Minibinder design against a Roseobacteraceae helix-turn-helix domain protein

The target is a helix-turn-helix domain protein from Roseobacteraceae, possibly just one domain of it.

Target sequence: MKRLSTLRTHAAALAGLPSLSQTQISNRWQLHSDTVRRVLREYSIRPAPGPWKRPCYAITDVWRVEGVPHAEMLDQDQHPALLEPLLTGKDLAEELGCVPATIRNYARDNIIPSLRIGGSIRFRKNQIEGLFDVA

Starting binder sequence: MDERRARALFKRASFLGRAAEVFLEDGGPTLRQRARLARILRGVLRRLAALPDVDRPRRERLRRAYEYFDDAIRRLAQ

This is the structural model for those sequences.
Amino acid sequence: MKRLSTLRTHAAALAGLPSLSQTQISNRWQLHSDTVRRVLREYSIRPAPGPWKRPCYAITDVWRVEGVPHAEMLDQDQHPALLEPLLTGKDLAEELGCVPATIRNYARDNIIPSLRIGGSIRFRKNQIEGLFDVA
Amino acid sequence: MDERRARALFKRASFLGRAAEVFLEDGGPTLRQRARLARILRGVLRRLAALPDVDRPRRERLRRAYEYFDDAIRRLAQ
């Protein structure tokens, strides 16, 4: 059975992706470290192997929490968008000239795409930026 | 209404119009979600009607788009 090219394609698609420390995850998710630890435990995410003094986590595991459970199945050109910092409701409210509660209501009602991480609502930049076009 | 507030409302109206388009294309919002979206769109239509006439063509395009989405939402709610 000749499936080596498929396996190499998956490995190449993930090559060069970062691993994040818990502090880096905390900054990305904008959540306190206690919440980050709880979320990682809930998803049974363990540190990736490596030479680091502190535990580091594969970005693909971070993306799994963010609702992308199989990043290796995506085209590699989609990975840069997933690496972009997440936005908060405050970020969107400032851009749209409304209060953050309005943005939270839109997300609760699934009017705009959103992520839930540890009970908080966050937004992917690339999904949101396409909605700012002038009609 | 001042010009800065009008520009912000145009931007928010355009944003919600595109979000409603995506939402409808994702197929199958619940009746509760459709009712909430319809309420939000009707609120935006009311605000669009209050915009100053300085940008009438853009206001008219947004109003027509929102009427289309509001009508589509009502049909799905039946």

All structures and binding effects described here are computed, and none is measured.

The first mutant is L16I+I40R. Binder residues L16, in helix 1, and I40, in helix 2, both rest against target Y106. It seems from the prediction that this mutant binds less strongly than the parent sequence, here the starting binder. It has no reliable docked position, so its contacts are unknown. Placing a charge where a nonpolar side chain covers an aromatic ring could be costly, but the two changes are not separated here.

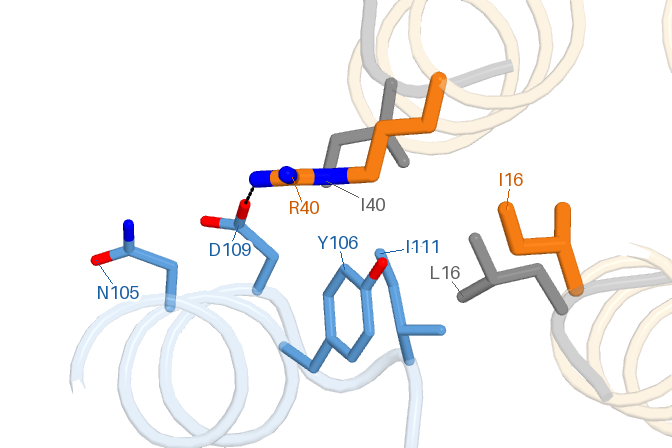
L16I+I40R near target N105, Y106, D109 and I111, with old side chains in gray, new ones in orange and target residues in blue. Throughout, dashed lines are the polar contacts of just the one model drawn; a bond that most other predictions lack is treated as absent in the text.

L16I alone changes the same leucine against target Y106 and leaves I40 in place. The model says it weakens the interface, and the binder again lacks a dependable placement. Isoleucine is just as nonpolar but branches closer to the backbone, which may fit poorly among the parent's side chains.

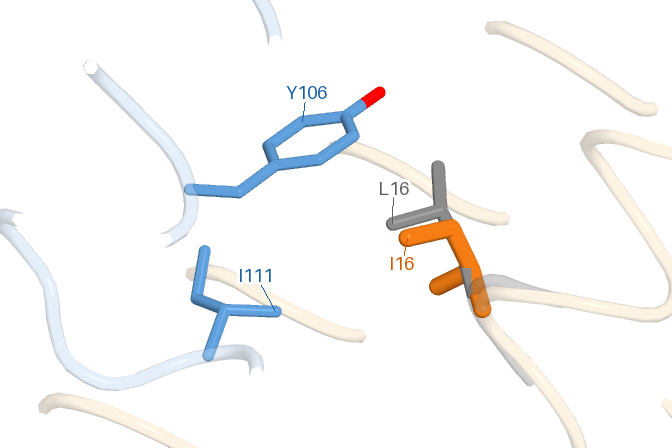
L16I beside target Y106 and I111.

R18A shortens a helix 1 arginine that lies against target L131. Carrying it, the binder is predicted to bind worse than the parent sequence. No trustworthy complex emerges. The long nonpolar stem of arginine can cover a leucine, and alanine probably cannot reach as far.

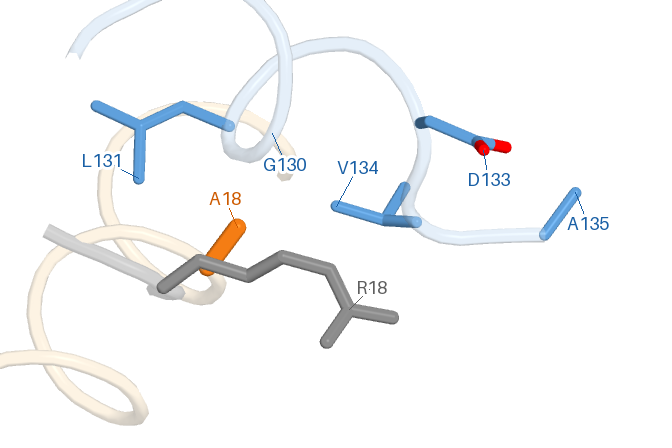
R18A with target G130, L131 and D133 to A135.

R12Y replaces the helix 1 arginine that contacts C98 in a target loop. All told, the mutant is expected to bind more weakly. Its position on the target is uncertain. A broad, rigid ring may suit this loop less well than a flexible side chain.

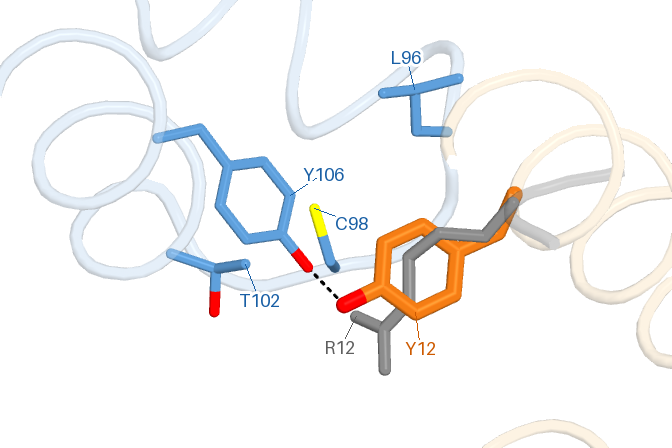
R12Y near target L96, C98, T102 and Y106.

S14H changes a helix 1 serine that only grazes target L131 and V134. The mutant probably binds about as well as the parent sequence in the model, and the parent is kept. Histidine brushes L131 alone, which suggests an edge position where extra bulk adds little.

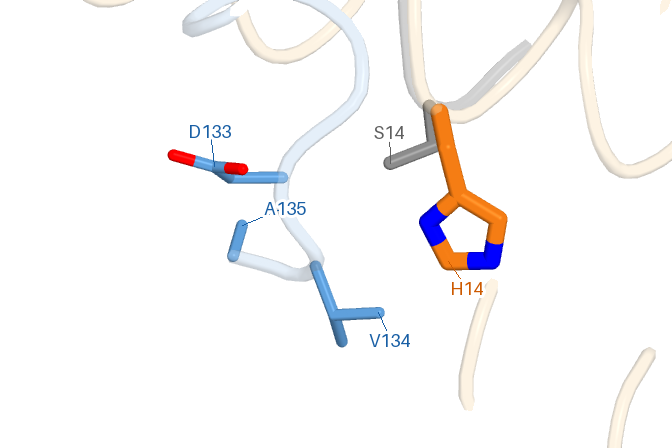
S14H near target D133, V134 and A135.

In A8D+K11F+R61H, helix 1 residue A8 skims target L96, while K11 lies against target E95 and forms a salt bridge with it. R61, in helix 3, has no lasting target contact. With these changes applied, predicted binding is reduced, and the binder finds no clear docking. Phenylalanine cannot keep the salt bridge, and aspartate brings a negative charge toward the region of E95. Either could contribute.

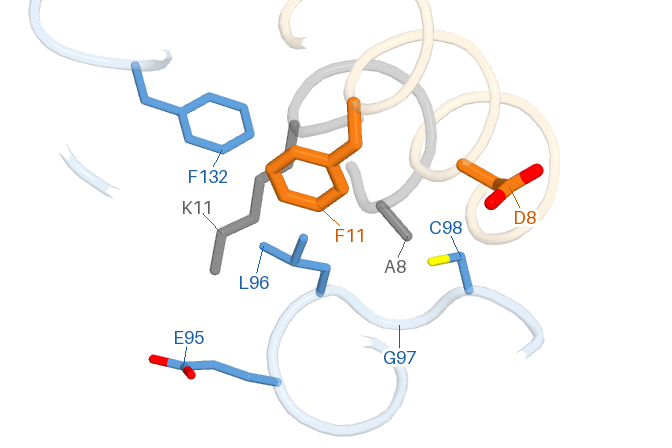
A8D+K11F with target E95 to C98 and F132.

R18I+Q33R+R36L changes the arginine on target L131 and two helix 2 residues. Q33 lightly touches target D109 and N110. R36 contacts D109 and forms a salt bridge with it, but also sits near the like charge of target R108. This mutant appears in the prediction to bind less strongly than the parent sequence. No convincing arrangement results. Reduced reach at position 18 or a new positive charge at 33 might be responsible, and the effect of R36L cannot be separated from theirs.

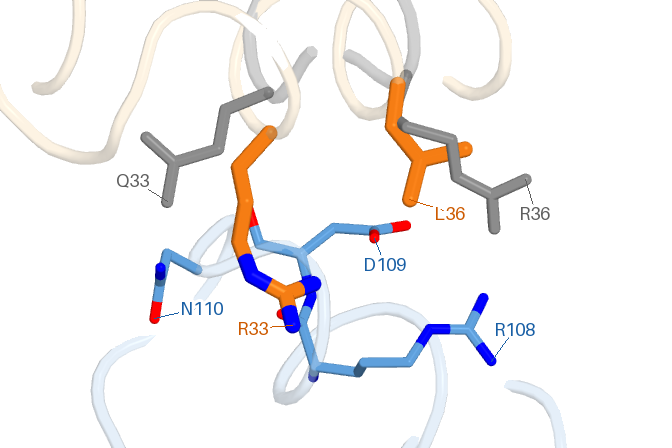
Q33R+R36L laid onto the parent's pose, near target R108, D109 and N110.

R12Q+L16I+R36A changes the binder residues that contact target C98, Y106 and D109, respectively. The model says the combination strengthens the interface, and it becomes the parent sequence. Q12 packs against target L96 and hydrogen bonds to the backbone of L96 and G97. I16 keeps the Y106 contact, and binder F15 now reaches that ring too. A36 only skims target D109 and I111, giving up the salt bridge along with the repulsion from R108.

Glutamine's amide suits exposed backbone, and relief of the repulsion may also help, but no single change can be credited. L16I is unfavorable alone in the starting binder, so it is either offset here or fits better with its new neighbors.

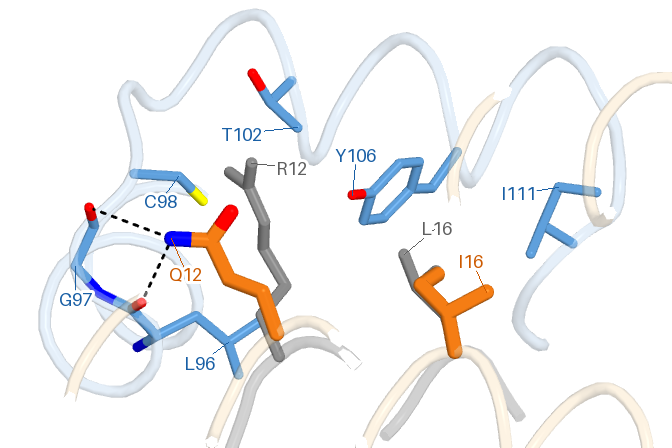
R12Q+L16I with target L96, G97, C98, T102, Y106 and I111.

R18D+A36E puts acids in place of the arginine on target L131 and the alanine near target D109 and I111. Carrying both, the binder is predicted to bind far worse than the parent sequence. The complex is left unresolved. Aspartate is a short, charged cover for a leucine, and the new acids may be repelled by target D133 and D109.

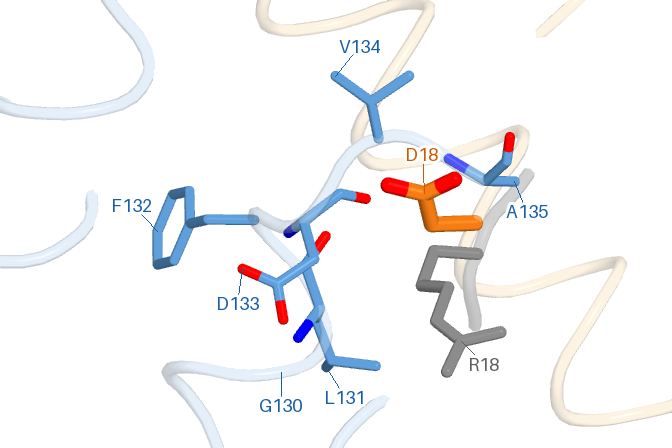
R18D laid onto the parent's pose, near target G130 to A135.

Y68R changes a helix 3 tyrosine with no persistent target contact. All told, the mutant is computed to bind more strongly, and it is the new parent sequence. The arginine makes no steady contact either, so the contacts do not explain the gain.

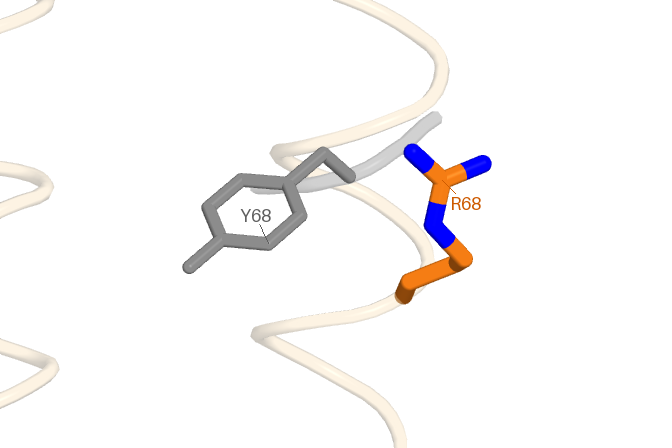
Y68R, with the old binder laid onto the new pose and no target residue close enough to draw.

Q33I replaces the helix 2 glutamine, which in the current parent lies against target N110 and hydrogen bonds to its backbone. Going by the prediction, the mutant probably binds far worse. It cannot be placed with confidence. Isoleucine has no side-chain group to make that hydrogen bond, so this single change suggests that the loop needs a polar partner here.

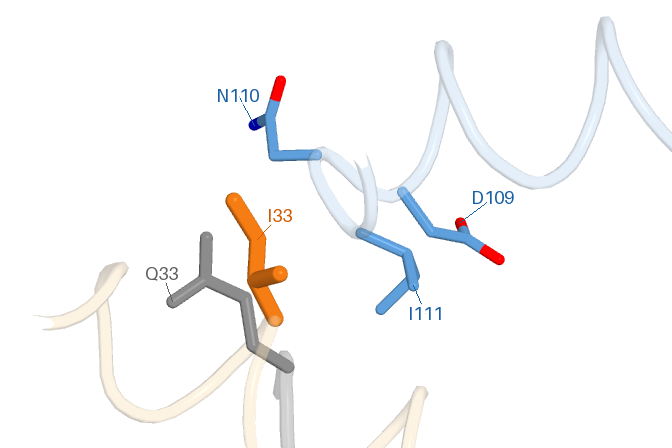
Q33I laid onto the parent's pose, beside target D109, N110 and I111.

F23H changes a helix 1 phenylalanine that now rests on target I111. With it applied, modelled binding is enhanced, and the change is carried forward. H23 hydrogen bonds to the backbone of target N110 and I111. Histidine keeps a flat ring but adds nitrogens, which likely lets it satisfy loop backbone groups that phenylalanine cannot.

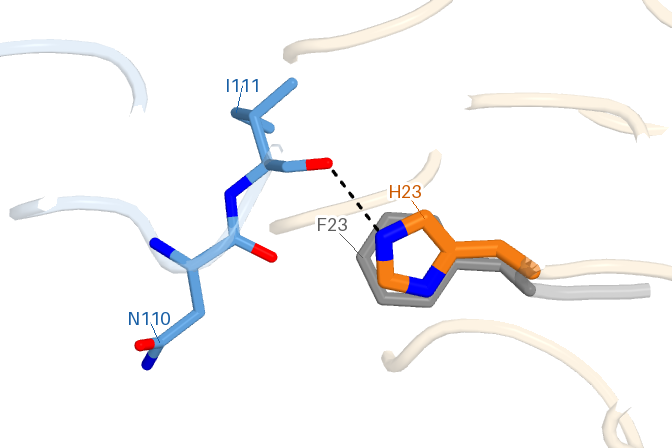
F23H beside target N110 and I111.

A8S+A19P+A36V changes three alanines. In helix 1, A8 grazes target L96 and G97, and A19 sits against target L131. In helix 2, A36 just reaches target I111. It seems from the model that this mutant binds much less strongly than the parent sequence. No credible binding position is found. Proline is a plausible cause, since it would disrupt the helix that carries most of the interface, though the other changes may contribute.

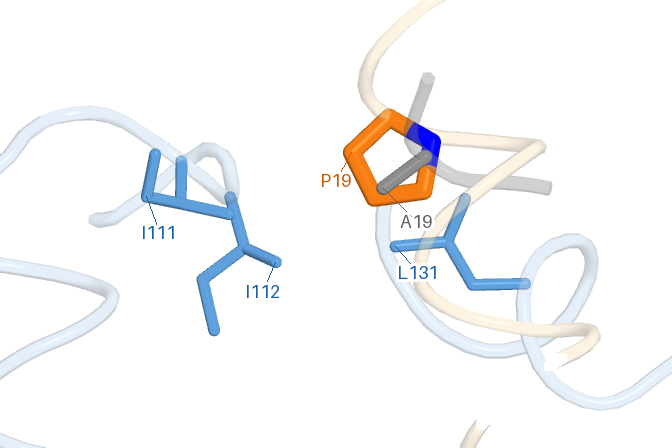
A19P laid onto the parent's pose, near target I111, I112 and L131.

D26N+A72V changes residues in helices 1 and 3, neither in regular contact with the target. The model says the pair strengthens the interface, and this mutant becomes the parent sequence. Neither new residue gains a stable contact, and binder H23 loses its hydrogen bond to target N110 while keeping the one to I111. The contacts leave the improvement unexplained.

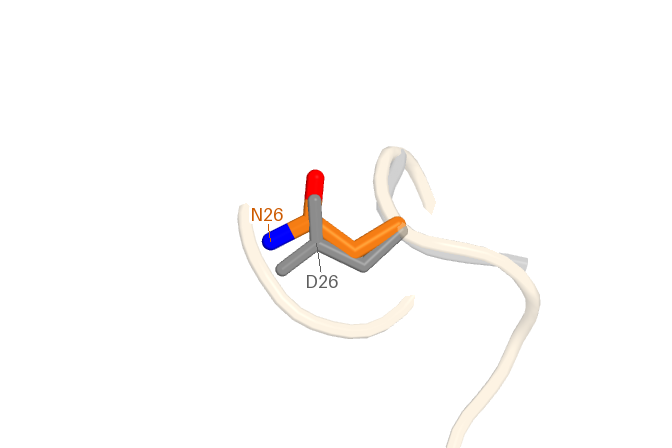
D26N, with no target residue close enough to draw.

A8V+A19G+I40F changes the alanine skimming target L96 and G97, the alanine on target L131 and the isoleucine on target Y106. Carrying these, the binder is expected to bind far worse than the parent sequence. Its docking is undetermined. Glycine removes the methyl group against L131 and tends to loosen a helix, while phenylalanine may crowd Y106. Their shares are unknown.

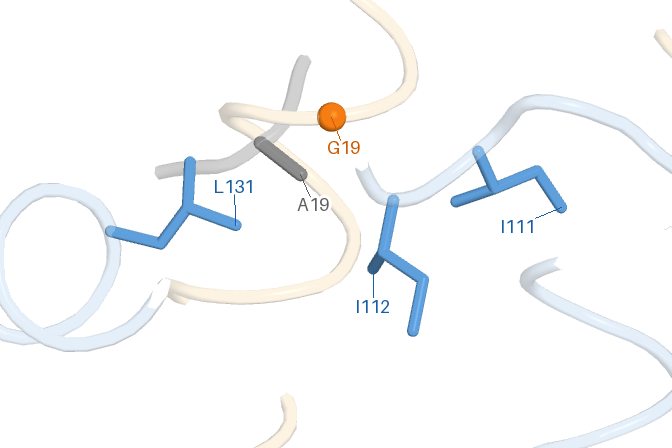
A19G near target I111, I112 and L131.

R18E+R68Q replaces the helix 1 arginine on target L131 and the helix 3 arginine, which now faintly touches target A135. All told, predicted binding is much weaker, with no well-defined complex. Both changes remove positive charge near a stretch of the target that includes D133. Every replacement of R18 appears in a mutant that fares worse, consistent with a need for both its length and its charge, although only R18A tests the position alone.

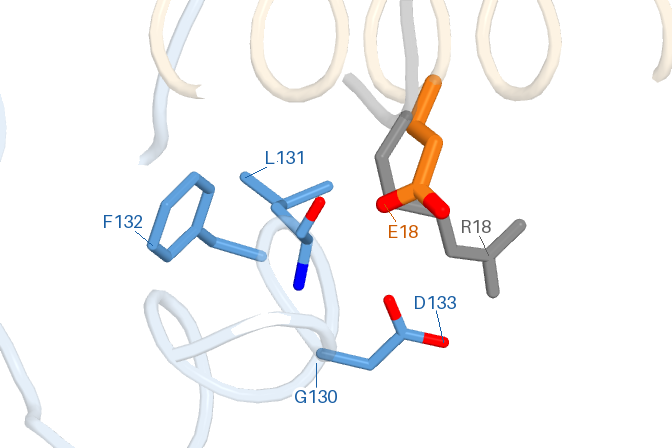
R18E beside target G130, L131, F132 and D133.

The best design is the parent sequence reached with D26N+A72V. It carries R12Q+L16I+F23H+D26N+R36A+Y68R+A72V, has a confidently modelled interface and is predicted to bind far better than the starting binder.

Final binder sequence: MDERRARALFKQASFIGRAAEVHLENGGPTLRQRAALARILRGVLRRLAALPDVDRPRRERLRRAYERFDDVIRRLAQ

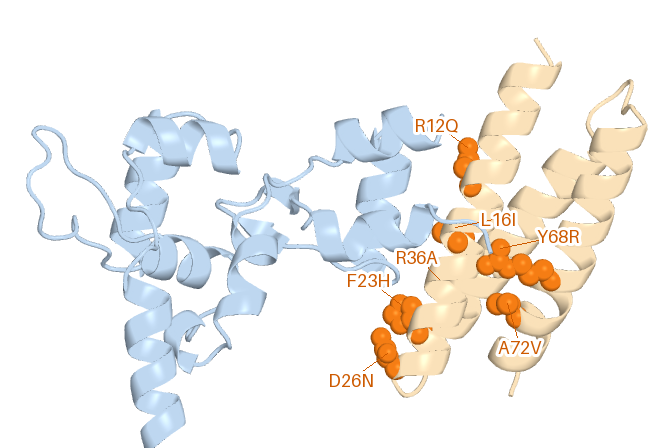
The final complex, with the target in pale blue, the binder in pale orange and side chains that differ from the start as orange spheres.

The predictions favor a nonpolar center presented by binder helices 1 and 2. F15 lies against target L96, Y106, I112, L131 and F132, although it is never varied. Aliphatic side chains surround it, with I16 and I40 on target Y106, L37 on target I111 and the small A19 on target L131. The long, positive R18 also covers L131.

Around that center, the predictions favor polar side chains that bond to the target's backbone: binder Q12 to L96, H23 to I111 and Q33 to N110. Binder K11 adds a salt bridge and a backbone hydrogen bond to target E95. Alanine serves at binder position 36, so a salt bridge to target D109 appears dispensable. N26, R68 and V72 come from favorable mutants, but have no clear role at the interface.

The clearest changes to avoid, on these predictions, are shortening R18, placing tyrosine at 12 and making position 33 nonpolar. Evidence from combined changes also argues, less firmly, against acids at 18 or 36, proline or glycine at 19, loss of K11, and arginine or phenylalanine at 40. Even a conservative change such as L16I needs judging together with the changes that accompany it.